# Design review: a minibinder for a blue copper domain

The target was a blue (type 1) copper domain-containing protein from Actinomycetota, and the sequence used may be a single domain of it.

Target sequence: MGITLKDFHIDNGSPSVTDGDVVIQVHNEAPATHEFVVVRTDLPADGLPLGPDGLSVNEDWLDGVGELNEVPAGTVGTLPLHLTPGRYVFFCNLDGHYLGGMHAVLEVSAGG

The binder was a helical miniprotein of 80 residues.

Starting design: NRYAGLSPRNQRRVRAFQIVARYLGFGEDEFADLMMREFPELTAAEALRFLGEYKREHPGAEPTMAEIVAYYRRKARALQ

Co-folded model of the target and the binder:
Amino acid sequence: MGITLKDFHIDNGSPSVTDGDVVIQVHNEAPATHEFVVVRTDLPADGLPLGPDGLSVNEDWLDGVGELNEVPAGTVGTLPLHLTPGRYVFFCNLDGHYLGGMHAVLEVSAGG
Amino acid sequence: NRYAGLSPRNQRRVRAFQIVARYLGFGEDEFADLMMREFPELTAAEALRFLGEYKREHPGAEPTMAEIVAYYRRKARALQ
Repeated sequence: MGITLKDFHIDNGSPSVTDGDVVIQVHNEAPATHEFVVVRTDLPADGLPLGPDGLSVNEDWLDGVGELNEVPAGTVGTLPLHLTPGRYVFFCNLDGHYLGGMHAVLEVSAGG
Repeated sequence: NRYAGLSPRNQRRVRAFQIVARYLGFGEDEFADLMMREFPELTAAEALRFLGEYKREHPGAEPTMAEIVAYYRRKARALQ
């Protein structure tokens, strides 16, 4: 499944998928390096808890599923995940990026 | 640290404006001083959200400080 990073948003071309093993291909089309963090949460994508600096998400309070610590500008990162049914939020956790709009939602349903 | 005497809230606001300046190619302290003066009630979160909205609306733009102040003024009025 493909994800595109831009300054400052995440385009999720597959906003809902069925559960199972997926490989996320993260295309960074932005001129800046970004991070790609995946959490499982029912919290609103724009309402994740912030860390003590008030500029980034506090990942310690969330159910982390996987991450790419660095996706350099113009590159493609690859993140294999096993997804169970539920709601997931993607975000970049570099200082200020989440607040600037670098987040998106994925819904995962049982495949039957 | 030229901002060490500020409240924690205002230190976060300064850092947010410095981040905005870095992404827009401005001098960080010059821009932060300007924006702290022009937008005394704007939060750090709002400052970064406006940056994100600006970048989405104007991909590849190279604005002046005056253009960013005008943009932020329009966005701040919309919050009221």

Every structure here was computed, and every verdict on binding came from a prediction, with nothing measured.

The site on the target combined Asp7, Phe8 and His9, a loop from Asp53 to Leu55, and a partly helical stretch from Asp95 to Gly101. Helix 1 of the starting binder placed Arg12 against the target's Asp53, Arg15 against Leu55, Ile19 against Asp95, and Tyr23 against Phe8 and His97.

From helix 3, the binder's Ala45 met the target's Leu99, Leu48 met Gly96 and Leu99, Leu51 met Phe8, and Lys55 met Asp7. The binder's Arg56 lay against His9 and hydrogen-bonded to the backbone of Phe8 and Gly100. Each mutant was built on the best design so far, called the working design, and compared with it.

## Helix 1 beside the target's Phe8 and His97

Predicted binding to the target improved after p.Tyr23Glu. In helix 1, the tyrosine had rested against the target's Phe8 and His97 and hydrogen-bonded to the histidine. Glutamate kept the Phe8 contact and the hydrogen bond, giving up only the packing against His97. Elsewhere, the binder's Lys55 gained a salt bridge with the target's Asp7.

A carboxylate is a good hydrogen-bond acceptor, and the aromatic ring was apparently dispensable. The gain may have come from the local change, the new salt bridge or both. This mutant became the working design.

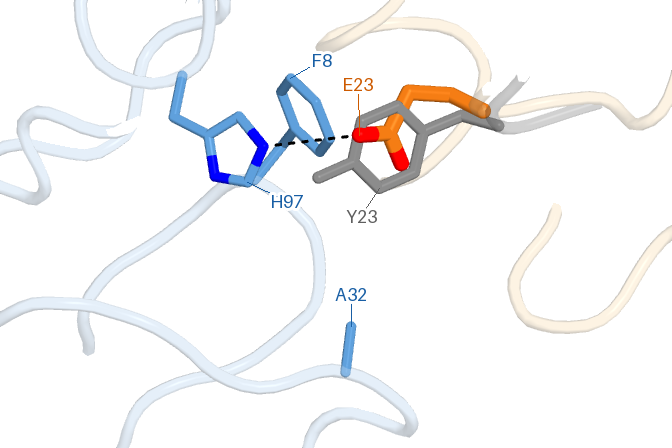
The p.Tyr23Glu change near the target's Phe8, Ala32 and His97, with the old side chain gray, the new one orange and target residues blue. The close-ups each come from a single predicted structure, whose polar contacts are dashed; the discussion ignores those that don't recur across predictions.

## The binder's loops and helix 2

With p.Glu41Asp and p.Thr64Ser together, predicted affinity stayed about where it was. Both positions lay in binder loops, with no stable contact to the target before or after. Each change removed a carbon while keeping the side chain's acid or hydroxyl group, and neither was carried forward.

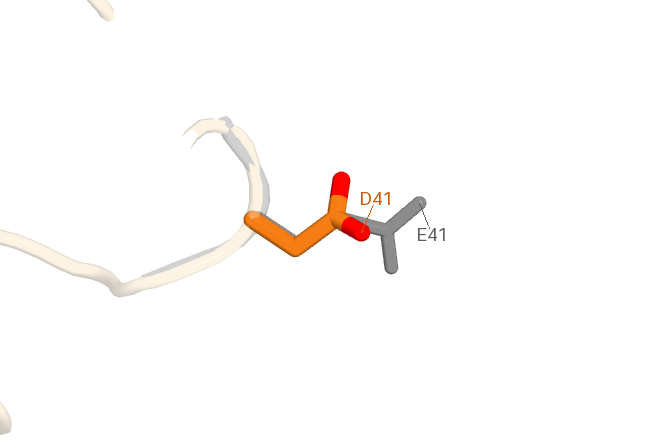
The p.Glu41Asp change in the double mutant, with no target residue near enough to draw.

When it came to p.Glu41Asp alone, modelled binding was again much the same. The shorter acid, like the longer one, found no lasting partner on the target. This made it unlikely that the double mutant had hidden two opposing effects, and Glu41 stayed.

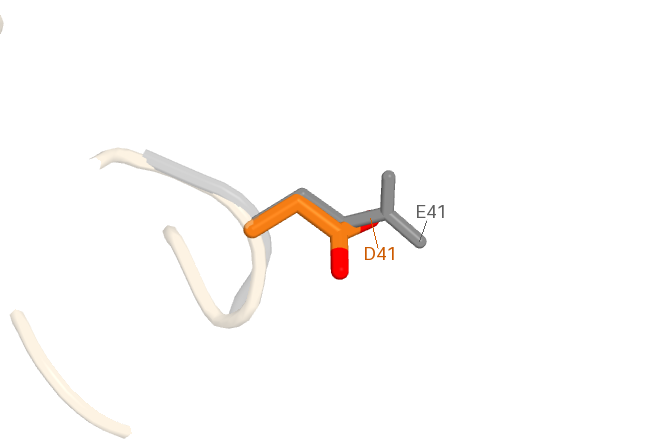
The p.Glu41Asp change on its own, with no target residue in range.

The p.Met36Leu mutant performed like the working design in the prediction. It traded a flexible hydrophobic side chain in helix 2 for a branched one of similar size. Neither engaged the target in any consistent way, and methionine was retained.

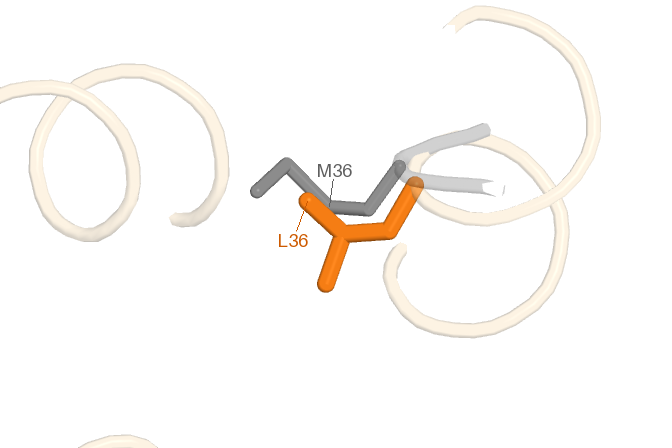
The p.Met36Leu change, with no target residue close enough to appear.

## Helix 1 along the target's Asp53 loop, and helix 2

Predicted binding after p.Arg15Asn was essentially unchanged. In the working design, this helix 1 arginine lay against the target's Leu55 and formed a salt bridge with Asp95. The shorter, neutral asparagine kept the Leu55 contact but lost the bridge.

That charge pair therefore seemed to contribute little, as is common for salt bridges exposed to water. With nothing gained, Arg15 remained.

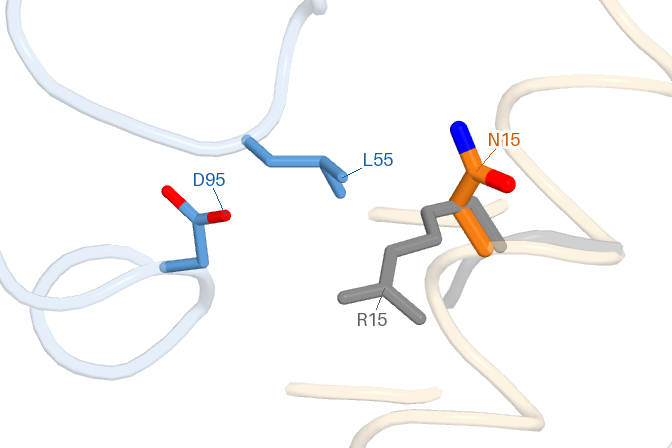
The p.Arg15Asn change beside the target's Leu55 and Asp95.

With p.Pro8Ala, the computed affinity held roughly level. The position lay near the start of helix 1, where proline is usually well tolerated and alanine also fits. Neither residue made lasting contact with the target, and the proline was kept.

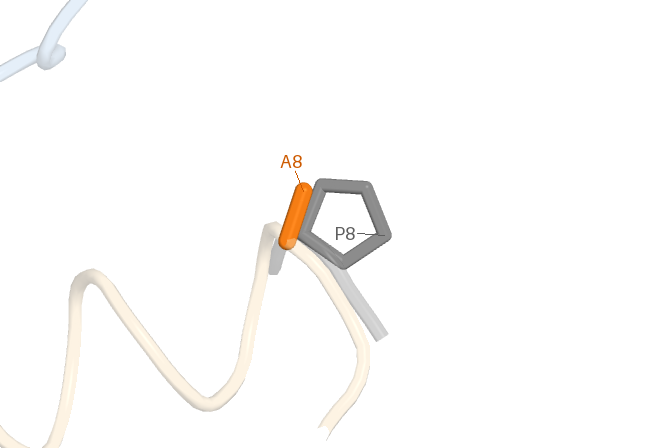
The p.Pro8Ala change, shown without target residues because none lay close enough.

As for p.Arg12Gln, expected binding stayed about the same. The helix 1 arginine had leaned on the target's Asp53, whereas glutamine hydrogen-bonded to that residue's backbone. One modest contact appeared to stand in for another, suggesting that a positive charge was not required here despite the neighbouring acid. The change was not adopted.

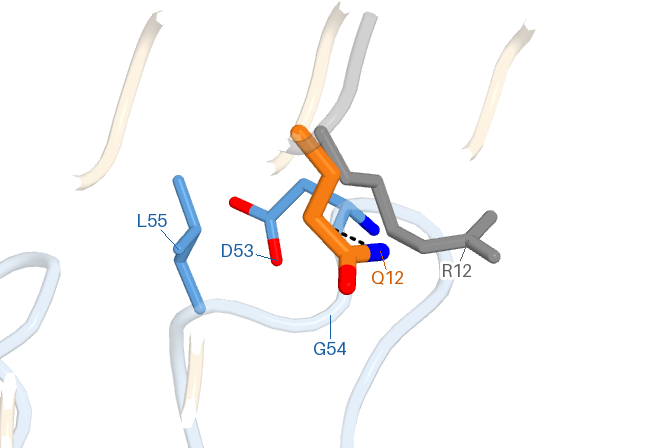
The p.Arg12Gln change next to the target's Asp53, Gly54 and Leu55.

The p.Asp29Val mutant was predicted to bind about as well as the working design. Replacing an acid with a branched hydrophobic residue was a substantial chemical step, but this helix 2 position had no regular partner on the target in either form. Asp29 stayed.

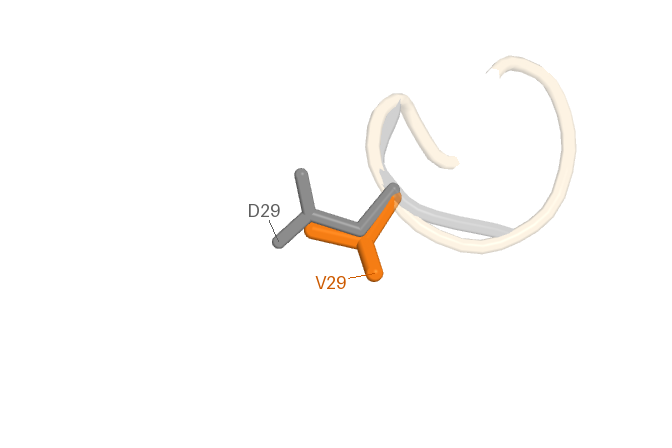
The p.Asp29Val change, with no target residue within drawing distance.

## Helix 3 across the target's Leu99 and Asp7

Predicted binding was reduced after p.Leu48Val. The helix 3 leucine had sat against the target's Gly96 and Leu99, and valine still touched both, so the contacts alone did not explain the loss.

Glycine has no side chain and leaves a surface that a longer hydrophobic residue can reach in and cover. Valine may have filled that space less well, and its branching close to the backbone also suits a helix less than leucine does. Leu48 was retained.

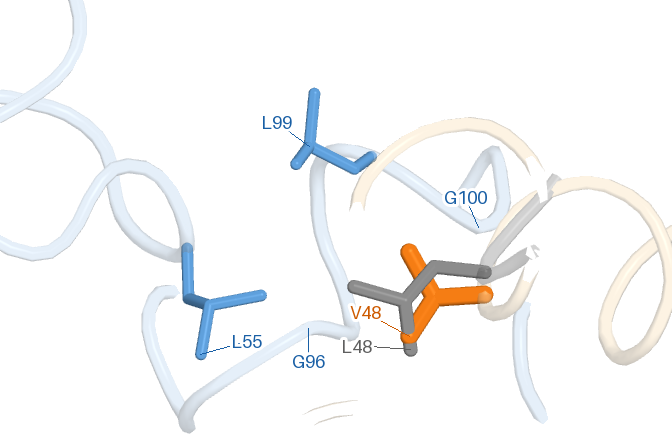
The p.Leu48Val change facing the target's Leu55, Gly96, Leu99 and Gly100.

With p.Arg49Glu, predicted affinity hardly moved. This neighbouring helix 3 position only grazed the target's Leu99 and Gly100, whichever residue it held. Those target residues are uncharged, which may be why reversing the charge mattered so little. The working design kept its arginine.

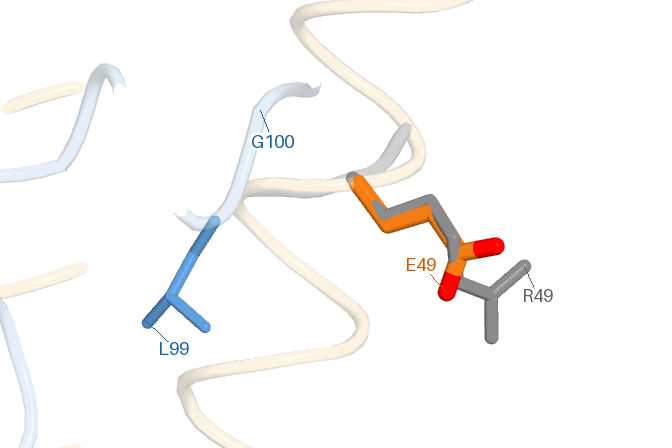
The p.Arg49Glu change near the target's Leu99 and Gly100.

When it came to p.Lys55Tyr, modelled binding got worse. The helix 3 lysine had formed a salt bridge with the target's Asp7. Tyrosine lay against Asp7 and Phe8 but offered no positive charge.

The added aromatic contact apparently did not make up for the lost charge pair. Unlike the bridge from the binder's Arg15 to the target's Asp95, this one seemed to matter, although the ring's bulk could also have played a part. Lys55 stayed.

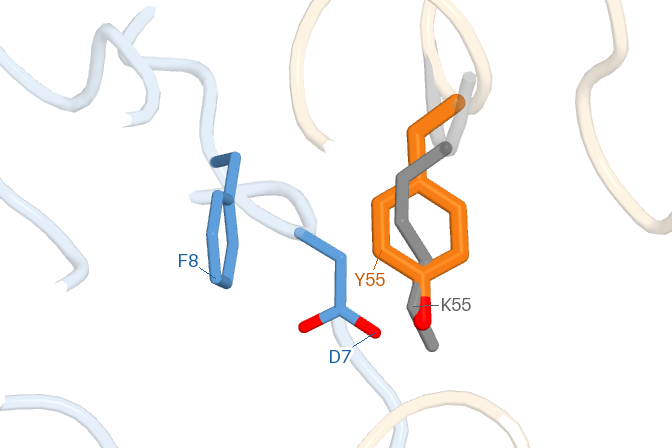
The p.Lys55Tyr change beside the target's Asp7 and Phe8.

The p.Arg49Lys mutant came out level with the working design in predicted binding. Lysine preserved the positive charge and, like arginine, merely brushed the target's Leu99 and Gly100. Taken with the glutamate mutant, this suggested a peripheral position that accepted long side chains of either charge. Arg49 was left in place.

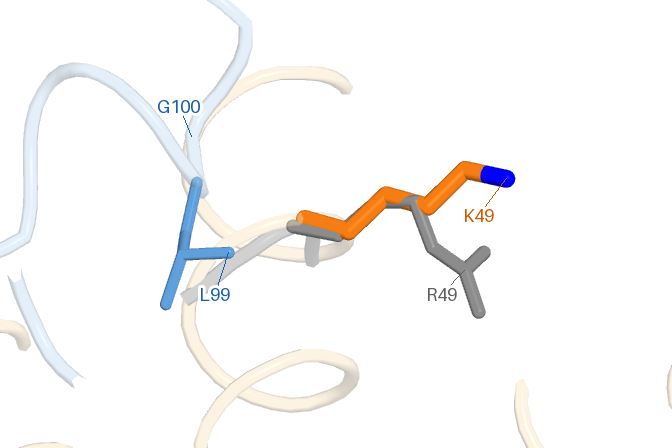
The p.Arg49Lys change alongside the target's Leu99 and Gly100.

## The binder's helices and the target's Phe8 and Gly96

Predicted binding after p.Ala32Val showed no real change. Neither residue at this helix 2 position held a contact with the target. The binder's Arg15 picked up a hydrogen bond to the backbone of the target's Asp53, but it brought no evident benefit, and the change was set aside.

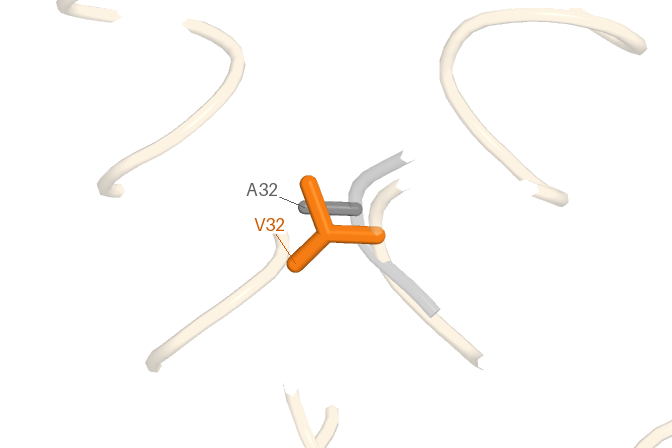
The p.Ala32Val change in the binder, with no target residue close enough to show.

With p.Ala16Ile, predicted affinity fell sharply. The helix 1 alanine had only skimmed the target's Leu55, while isoleucine pressed against both Leu55 and Gly96.

Contacts shifted well beyond that position. The binder's Arg12 gained the target's Gly54, and Leu48 left Leu99 for Phe8 and His97. The binder also lost the hydrogen bonds from Glu23 to His97 and from Arg56 to the Gly100 backbone. The likely reading was that isoleucine acted as a wedge, pushing the helices out of a better fit even as it added local contact. Ala16 was kept.

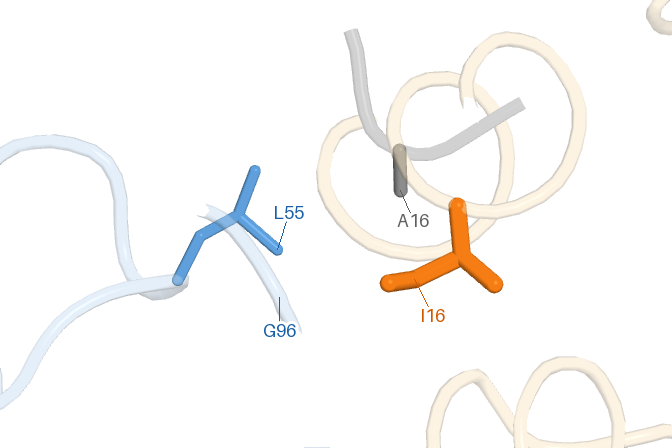
The p.Ala16Ile change against the target's Leu55 and Gly96.

As for p.Leu24Phe combined with p.Glu57Gln, modelled binding got better. The first change put an aromatic ring in helix 1, and the second removed a negative charge from helix 3. Neither position made stable contact with the target before or after, and the binder's Glu23 lost its hydrogen bond to the target's His97.

The contacts did not account for the gain. Altered packing within the binder or less repulsion from an acidic target were both possible, but neither change was tested alone, so neither could take the credit. Both were carried into the working design.

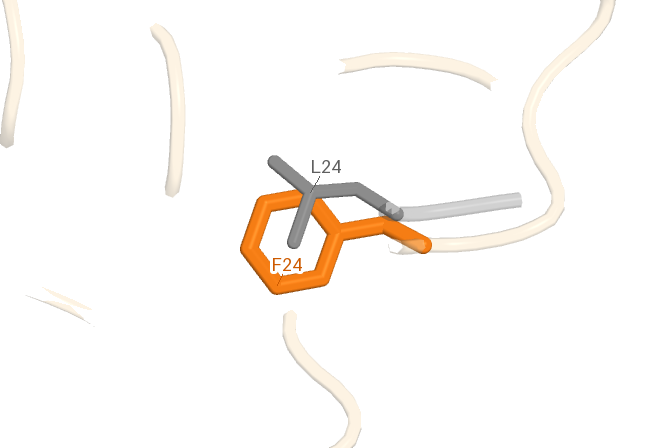
The p.Leu24Phe change in the double mutant, with no target residue near enough to be included.

The mutant carrying p.Gly52Asn and p.Lys55Asp was predicted to bind far worse than the working design. In helix 3, Gly52 had lightly touched the target's Phe8 and Gly100, while Lys55 had paired with Asp7 and rested on Phe8. The mutant could not be placed reliably on the target, so its own contacts were unknown.

Aspartate would have set a negative charge opposite Asp7, and the loss of lysine echoed the tyrosine mutant. Asparagine may also have crowded a gap that glycine left open. The two effects could not be separated, and neither change was kept.

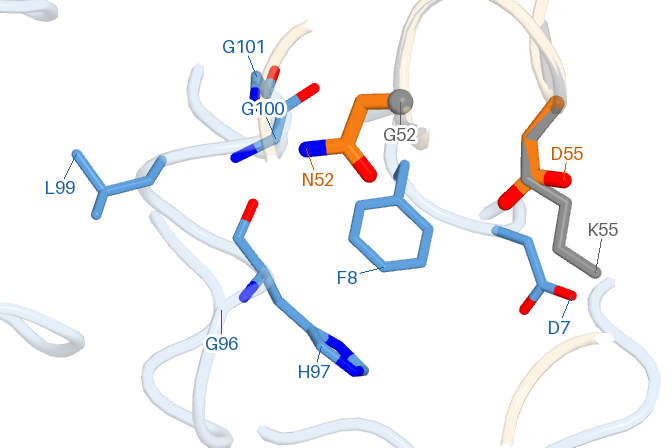
The p.Gly52Asn and p.Lys55Asp mutant laid onto the earlier design's pose, near the target's Asp7, Phe8, Gly96, His97, Leu99, Gly100 and Gly101.

## The whole interface

The best design overall carried p.Tyr23Glu, p.Leu24Phe and p.Glu57Gln. It was predicted to bind far better than the starting design, and its interface was modelled with confidence.

Final design: NRYAGLSPRNQRRVRAFQIVAREFGFGEDEFADLMMREFPELTAAEALRFLGEYKRQHPGAEPTMAEIVAYYRRKARALQ

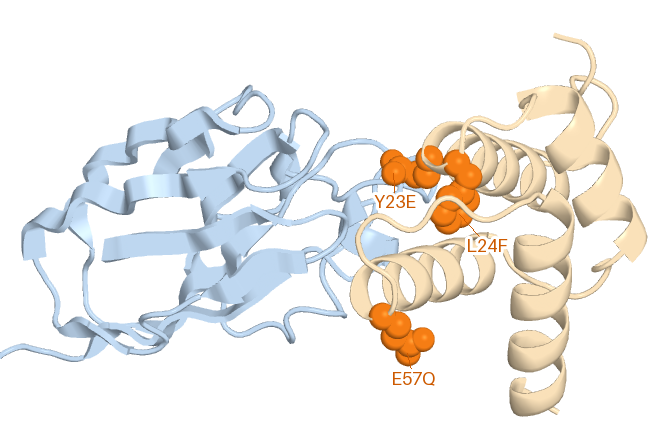
The final complex, with the target pale blue, the binder pale orange and the side chains that differ from the start as orange spheres.

The predictions favored a close fit over the target's Phe8, Gly96 and Leu99, with a charge pair at Asp7. On the binder, that meant leucine over valine at position 48, a small residue at 16 and lysine at 55. Gly52 was prudent to keep, though it was never changed alone. The binder's Ile19, Ala45 and Leu51 supplied hydrophobic packing, and Arg56 bonded to the target's backbone at Phe8 and Gly100, but none of these was varied.

Glutamate was favored over tyrosine at binder position 23, even though it ended up near the like-charged Asp7 of the target and without its bond to His97. Phe24 and Gln57 were supported only as a pair. Binder positions 12, 15 and 49 tolerated the polar replacements tried. What the predictions argued against was extra bulk at 16, a shorter side chain at 48, and loss of the positive charge facing the target's Asp7.